The target was an alpha/beta hydrolase family protein from Promicromonosporaceae.

Target sequence: MVPAPARTTLRILSAVAPPLAVRLGARAFGTVGPPARVRSIDAAVHAEAVRGTVQVGHDQVATYTWEPPGPVRATVLLVHGWRTRASRFGTLVGHLRAAGVRVVAYDAPGHGDSGGHHLTVVEHMAAMHAVTGRHGPVDAVVGHSLGAFTAGIALHEGFPARHLVALASPTGFDSVVATFRRLAGVPDRLHEPLCAHLARTLFPGQDDVRDRFDLRAHPAGVPAVFVHDTEDTVHGPGEAVDLHAAHPGSRLVLTRGLGHNRVLDDAAVARAVVEHVTGVHA

Starting minibinder sequence: NGNDPGEVRILKKKIEKALKKVMPKNGVTDPKEVRDTVERVLEEVDKLSLAEIKDLLSDLQKK

The two are predicted to dock like this:
Amino acid sequence: MVPAPARTTLRILSAVAPPLAVRLGARAFGTVGPPARVRSIDAAVHAEAVRGTVQVGHDQVATYTWEPPGPVRATVLLVHGWRTRASRFGTLVGHLRAAGVRVVAYDAPGHGDSGGHHLTVVEHMAAMHAVTGRHGPVDAVVGHSLGAFTAGIALHEGFPARHLVALASPTGFDSVVATFRRLAGVPDRLHEPLCAHLARTLFPGQDDVRDRFDLRAHPAGVPAVFVHDTEDTVHGPGEAVDLHAAHPGSRLVLTRGLGHNRVLDDAAVARAVVEHVTGVHA
Amino acid sequence: NGNDPGEVRILKKKIEKALKKVMPKNGVTDPKEVRDTVERVLEEVDKLSLAEIKDLLSDLQKK
């Protein structure tokens, strides 16, 4: 989400001073902003979490654990998206707990109640490892948006879990940048220089991060469900179609009228998540 | 950075003037939008080398 004055600035600079447009665009791309508030509808569930912390690099990361009533059937890690927080999963937490699932989540660096000011896929994956190192192994990962993409790459690279649910996931680094450009008003011709600038500044010393962070080229390697709303204007439903095609045996669930975020609040989506992570068909 | 503050101040005034000339030609006429855009560009200029600032001014003046 890029404010109108910033979009105007980027549009003008793209025409008259492209190198400055790339620099400003890259900073806007990387700006976390103020921590998201806990929504009132999520407040009761959020308050029920057992809170903890874990160190991720130089950042203290807030963690949240919800125990199910009775025996634990499975343990799930929730991975939130850009400029959101763990509490956004409140509806899913409720459904998962009712199904006997222990739920673990965290606020990524720079988000929610965590320290830090920056987040990349690398730091998000480091947080996934640190949280499970502290709180024990998980059976499945459920991610949303950037968190879904992060979860998929982490699994491809060996993160120990057996199942993926990817909600509203982009396909990769290039698709995330393309979406940012469209929303920010940065023209197609600046795609390559913006990608090059971001790769260099966000992932210094790493070769070919644009290939590394492509979940089509590097499938998660575990049973997966891709959930996407056909009216998602942040990452179009074609992203989920492409991910489904790249993950043989995966399930594709398309919704309507929910958009990018309200897929997290939908009861039918919650049922699909529960079924996948527990192996129990309704 | 090692930039001469007086020279940077002069260049920023020239950049502001050039931006205000270019912005109507690019469909930006709302006074609040003009002011906000100029402010954002000048904040970025504070982070540039002197050479980069001169390049920006040159690019703006060509338009």
């Amino acid at each position: 989400m890029v404010p109108a004055p910033a979009r105007t600035t980027l549009r003008i600079l793209s025409a008259v001073a492209p190198p400055l447009a790339v620099r400003l665009g890259a900073r806007a791309f990387g700006t976390v902003g103020p921590p998201a508030r806990v929504r009132s509808i999520d407040a009761a569930v959020h308050a029920e979490a057992v809170r903890g912390t874990v160190q991720v690099g130089h950042d203290q990361v807030a963690t949240y654990t919800w125990e199910p009533p009775g025996p634990v059937r499975a343990t799930v890690l929730l991975v939130h998206g850009w400029r959101t927080r763990a509490s956004r999963f409140g509806t899913l937490v409720g459904h998962l707990r009712a199904a006997g699932v222990r739920v673990v989540a965290y606020d990524a660096p720079g988000h929610g109640d965590s320290g830090g000011h920056h987040l990349t896929v690398v730091e998000h994956m480091a947080a996934m490892h640190a949280v499970t190192g502290r709180h024990g192994p998980v059976d499945a990962v459920v991610g949303h948006s950037l968190g879904a993409f992060t979860a998929g790459i982490a699994l491809h690279e060996g993160f120990p879990a057996r199942h993926l649910v990817a909600l509203a996931s982009p396909t990769g680094f290039d698709s995330v940048v393309a979406t940012f450009r469209r929303l920010a008003g940065v023209p197609d011709r600046l795609h390559e220089p913006l990608c090059a600038h971001l790769a260099r500044t966000l992932f210094p010393g790493q070769d070919d991060v644009r290939d590394r962070f492509d979940l089509r080229a590097h499938p998660a390697g575990v049973p997966a469900v891709f959930v996407h709303d056909t009216e998602d204007t942040v990452h179009g439903p074609g992203e989920a179609v492409d991910l489904h095609a790249a993950h043989p045996g995966s399930r594709l669930v398309l919704t309507r009228g929910l958009g990018h975020n309200r897929v997290l609040d939908d009861a039918a989506v919650a049922r699909a998540v529960v079924e996948h992570v527990t192996g129990v068909h309704a | 950075n090692g930039n001469d503050p007086g020279e940077v101040r002069i260049l920023k005034k020239k950049i502001e003037k050039a931006l205000k000339k270019v912005m109507p030609k690019n469909g930006v006429t709302d006074p609040k939008e003009v002011r906000d855009t100029v402010e954002r560009v000048l904040e970025e200029v504070d982070k540039l080398s002197l050479a980069e600032i001169k390049d920006l001014l040159s690019d703006l003046q060509k338009k």

All structures and outcomes below were computed from a structural model, and these predictions, though plausible, have not been verified by measurement.

The first variant made two replacements in the binder, N26F in helix 1 and D59S in helix 3, and was predicted to bind more tightly than the start. N26 had formed a backbone hydrogen bond to target R11 and rested against target I12. F26 kept both contacts and extended to target A15 and V16, a nonpolar patch well suited to a phenyl ring. Position 59 only grazed the target before and after, so F26 seemed the likelier contributor, although neither replacement was tested alone. This variant became the parent sequence.

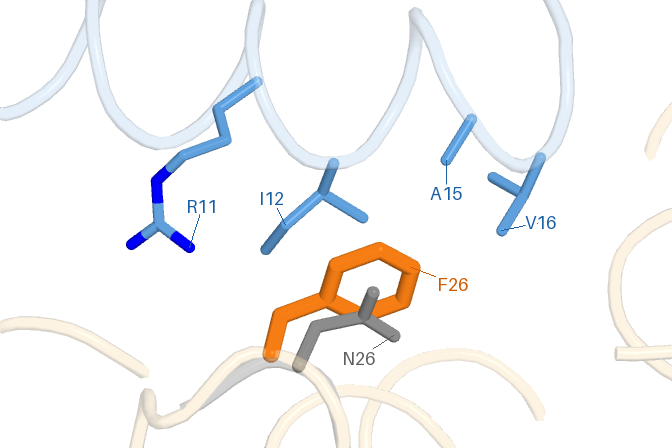
N26F is shown with target R11, I12, A15 and V16, with the old side chain gray, the new one orange and the target's residues blue. Here and below, any dashes link polar atoms that lie close in one sampled model; the text counts only contacts that most of the models share.

E44Y in helix 2, paired with L48Q in the following loop, underperformed the parent sequence by a wide margin in silico. E44 had made a salt bridge with target R27 and lain against target L20 and L24, while L48 also touched L20. The variant could not be placed reliably on the target. Removing the charge pair and putting a polar amide beside a leucine may both have hurt.

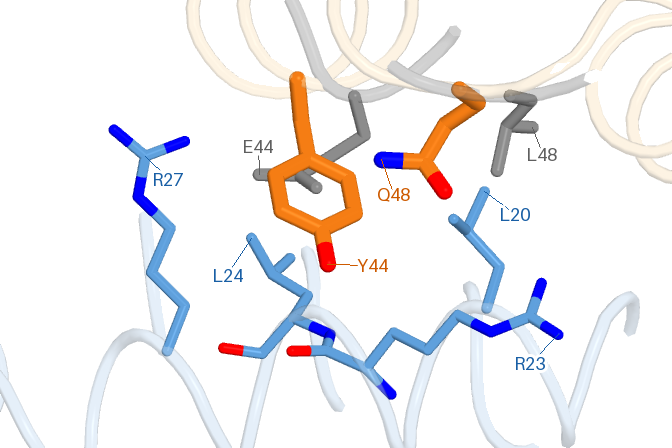
E44Y and L48Q are shown with target L20, R23, L24 and R27.

Two charge reversals in helix 2, R40E and E44K, were predicted to make the design bind far more weakly. R40 had contacted target A6 and T9, and E44 had paired with target R27. No dependable binding geometry emerged, but a lysine at 44 would plausibly have turned attraction to that arginine into repulsion. The share due to R40E remained unknown.

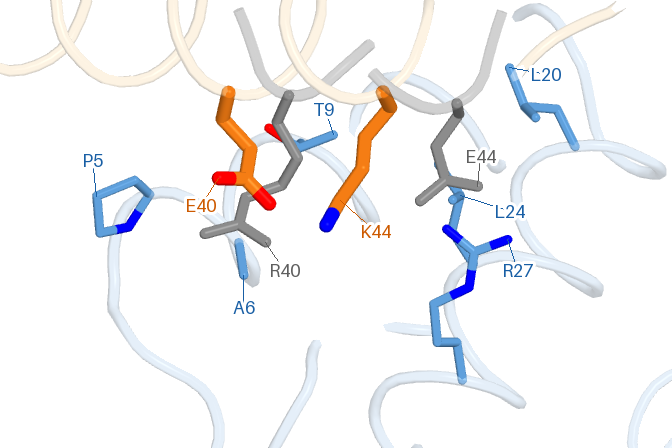
R40E and E44K are shown with target P5, A6, T9, L20, L24 and R27.

With L60M in helix 3 and K63M at the C-terminus, the binder strongly underperformed in silico. Both original side chains had leaned on target V16, and the model gave no trustworthy placement for the methionines. The shape of leucine or the charge of lysine may have mattered, but the contacts did not settle the cause.

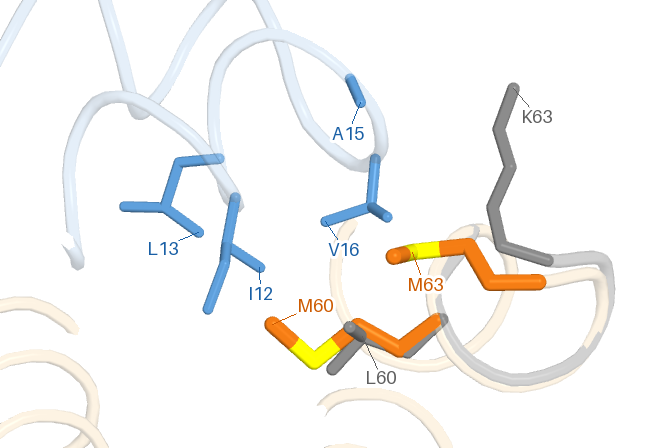
L60M and K63M are overlaid on the parent sequence's pose, beside target I12, L13, A15 and V16.

The single replacement R40Y in helix 2 was predicted to bind much more tightly. Where arginine had touched target A6 and T9, tyrosine covered those residues and P5 as well. This uncharged patch offered arginine no salt bridge, and an aromatic ring probably fitted better against the proline and its small neighbours. Nearby binder contacts shifted too: T37 moved from target T9 to T8, and V41 picked up T9. Y40 was carried into the parent sequence.

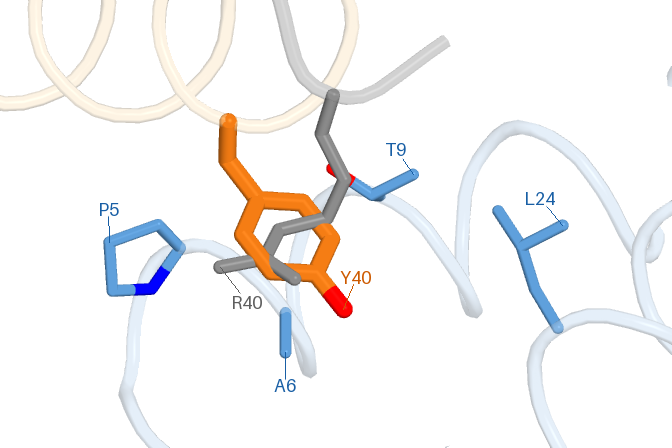
R40Y is shown with target P5, A6, T9 and L24.

V22E in helix 1 left predicted binding essentially unchanged. Valine had only brushed target I12, and glutamate made similarly slight contact with target V16. The position appeared peripheral enough to accept a charge without benefiting from it, and V22 was retained.

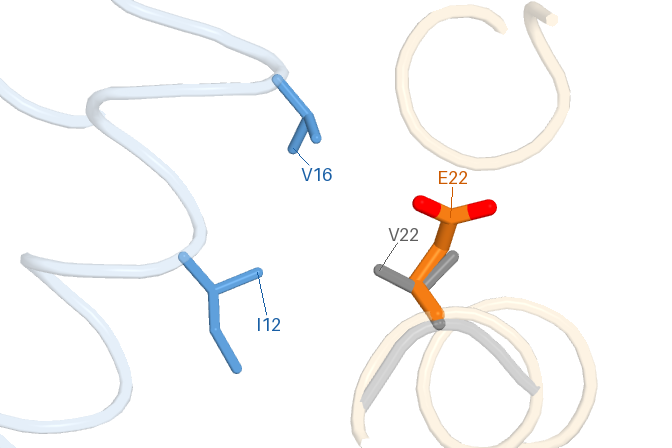
V22E is shown with target I12 and V16.

L19F, also in helix 1, performed on a par with the parent sequence in silico. Leucine had sat against target I12, and phenylalanine reached both I12 and T9. The wider contact brought no evident advantage, so L19 stayed.

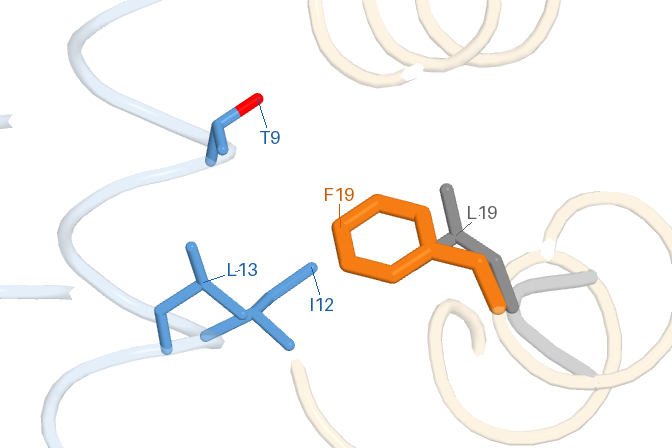
L19F is shown with target T9, I12 and L13.

A variant combining the loop replacements L48P and K63R was predicted to bind far more weakly. L48 had rested on target L20, whereas proline held no consistent contact with the target. R63 met target V16 just as lysine had. Lost hydrophobic contact and a more constrained loop backbone were a reasonable explanation, though the effect of proline was not isolated.

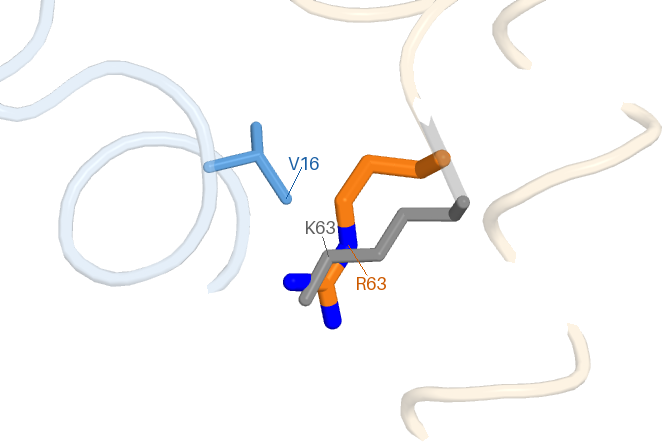
K63R is shown with target V16.

D36I in helix 2 underperformed substantially in silico. Both aspartate and isoleucine touched target P5, but farther along the helix, binder E44 lost its contact with target L24. The β-branched isoleucine may have altered how the helix was seated, although so small a change in contacts did not fully explain so large a drop.

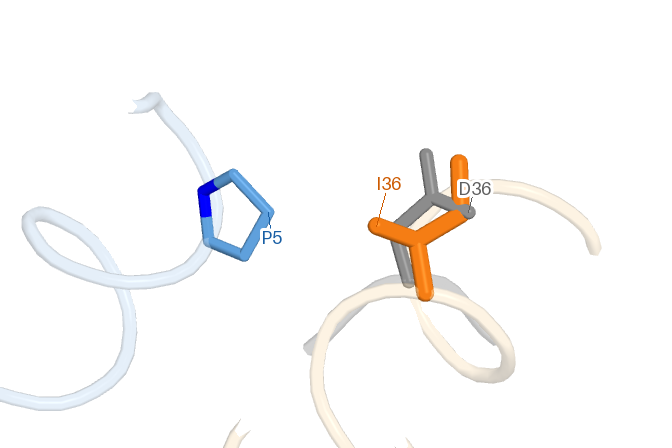
D36I is shown with target P5.

Predicted binding was far weaker when F26W in helix 1 was combined with T37S in helix 2. F26 had covered target I12, A15 and V16, and T37 had contacted target T8. The variant's position on the target was too uncertain for new contacts to be assigned. The indole may have been too bulky for the patch, or the threonine methyl group may have been needed for a close fit.

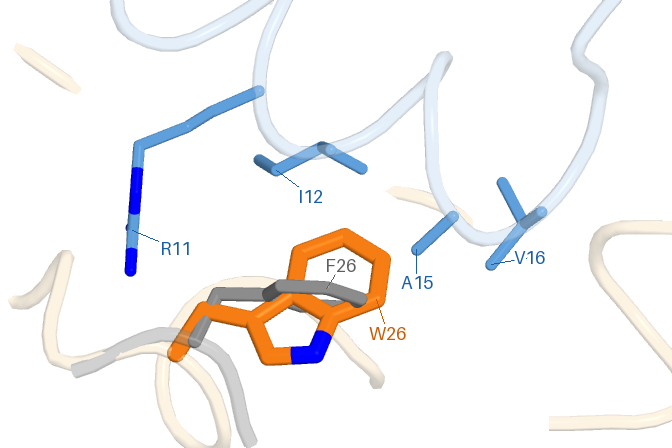
F26W is shown with target R11, I12, A15 and V16.

On its own, T37I markedly underperformed the parent sequence in silico. Isoleucine still touched target T8, and binder L60 gained contact with target V16. However, binder E33 lost its hydrogen bond to target T8, Y40 came away from target P5, and V41 from target T9. The larger side chain probably crowded a closely fitted stretch of helix 2 and displaced its neighbours.

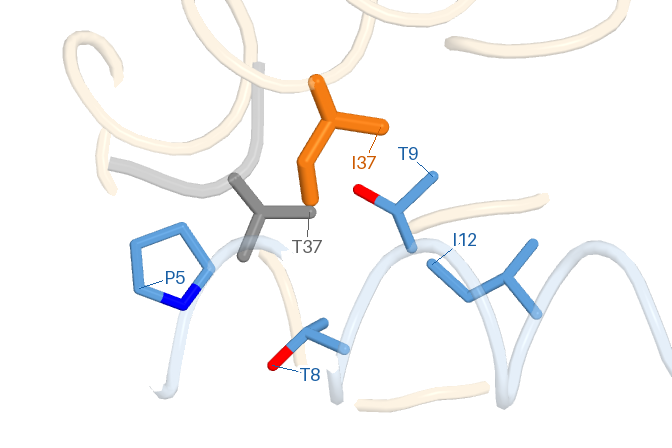
T37I is shown with target P5, T8, T9 and I12.

D36L was predicted to bind about as tightly as the parent sequence and was not carried forward. Leucine lay against target P5, as aspartate had. Since leucine also removed the negative charge, the earlier penalty for isoleucine more likely arose from its branching near the helix backbone than from the loss of the carboxylate.

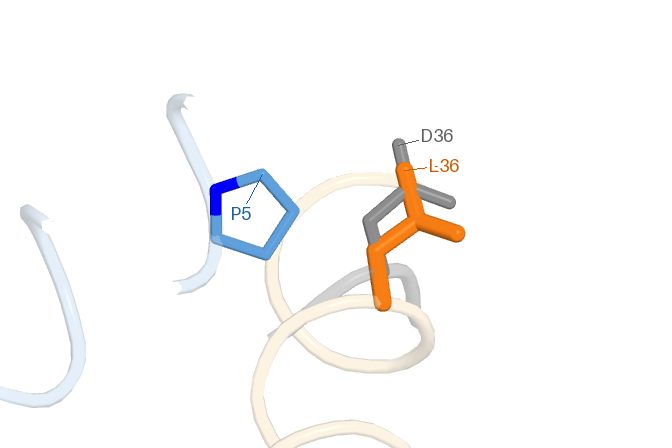
D36L is shown with target P5.

Together, K47Y in helix 2 and D55F in helix 3 outperformed the parent sequence in silico. K47 had held a positive charge close to target R27, whereas Y47 lay against that arginine and made a backbone hydrogen bond to target R23. D55 had lacked any persistent contact, but F55 settled onto target A17, P19 and L20. Binder E52 also gained contact with target L20 as L48 lost it. Relief of charge repulsion and added nonpolar burial could each have contributed, and both replacements entered the parent sequence.

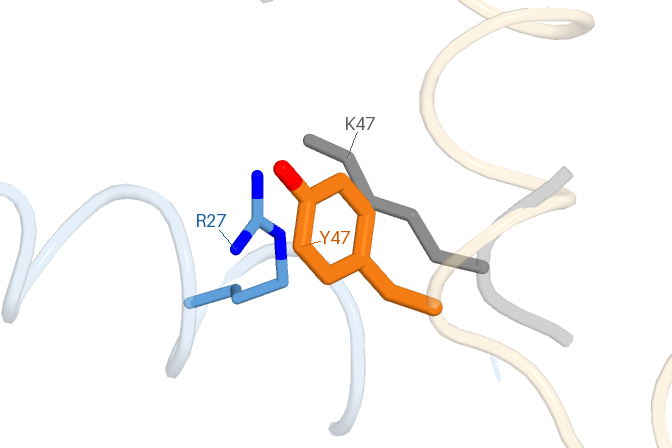
K47Y is shown with target R27.

F55Y made no appreciable difference to predicted binding. Tyrosine covered target A17, P19 and L20 just as phenylalanine had, suggesting that the ring supplied the contact and the hydroxyl added little. The parent sequence kept F55.

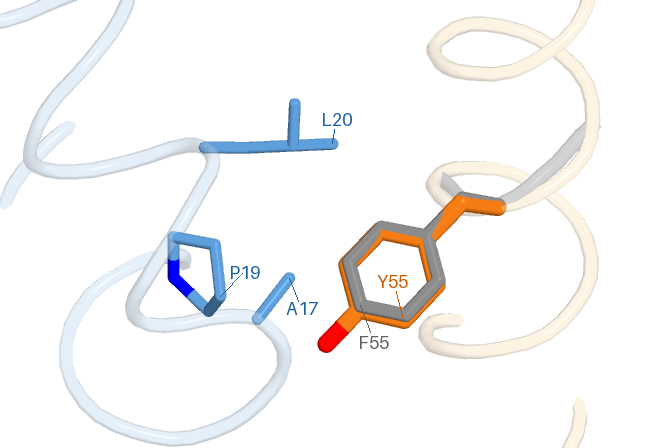
F55Y is shown with target A17, P19 and L20.

The variant carrying V41S in helix 2 and S59I in helix 3 was predicted to bind more weakly. S41 exchanged valine's packing against target T9 for a hydrogen bond, and I59 made fuller contact with target V16 than serine had. Elsewhere, binder L19 gained contact with target I12, and L48 shifted from target R23 to L20. At the same time, binder E33 lost its hydrogen bond to target T8, and F55 slipped off target P19. The losses apparently outweighed the gains, but could not be assigned to either replacement alone.

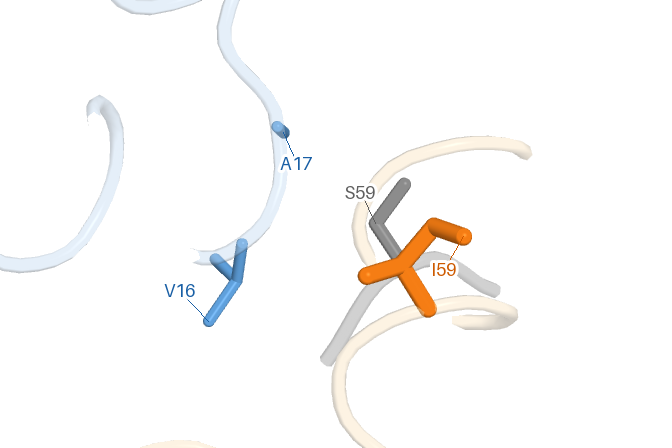
S59I is shown with target V16 and A17.

The best design overall carried N26F, R40Y, K47Y, D55F and D59S. It was predicted to bind much more tightly than the start, and its interface was modelled with confidence.

Final sequence: NGNDPGEVRILKKKIEKALKKVMPKFGVTDPKEVRDTVEYVLEEVDYLSLAEIKFLLSSLQKK

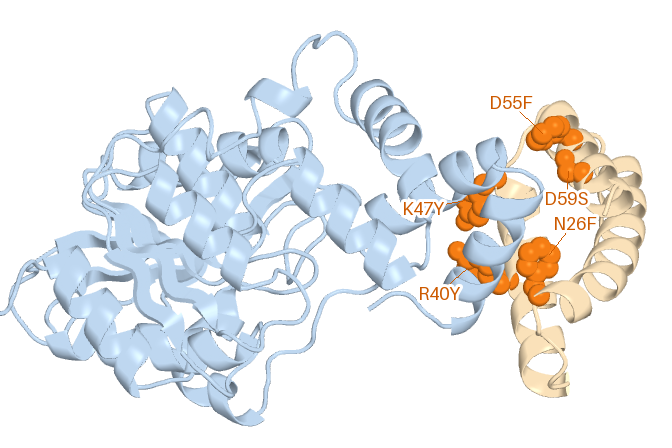
The whole final complex is shown with the target pale blue, the binder pale orange and the side chains that differ from the start as orange spheres.

Overall, the predictions favored a binder that laid aromatic rings along the largely nonpolar, helical stretch near the target's N-terminus. The clearest case was tyrosine at binder position 40, over target P5, A6 and T9. Paired replacements also supported phenylalanine at 26 against target I12, A15 and V16, tyrosine at 47 beside target R27, and phenylalanine at 55 over target A17, P19 and L20, where tyrosine served equally well. Around these rings, the best design retained three glutamates, with E33 hydrogen-bonded to target T8, and E44 and E52 in salt bridges with target R27 and R23, respectively. It also kept compact T37 and V41 facing the target's threonines, and leucines at 48 and 56.

The predictions disfavored isoleucine at binder positions 36 and 37. Less directly, because the evidence came from pairs, they argued against losing the acid at 44, placing positive charge near target R27, or introducing glutamine or proline at 48. The combinations F26W with T37S, L60M with K63M, and V41S with S59I were also unfavorable. Added bulk did not reliably help, and the favored designs covered more of the target while preserving their salt bridges to its arginines.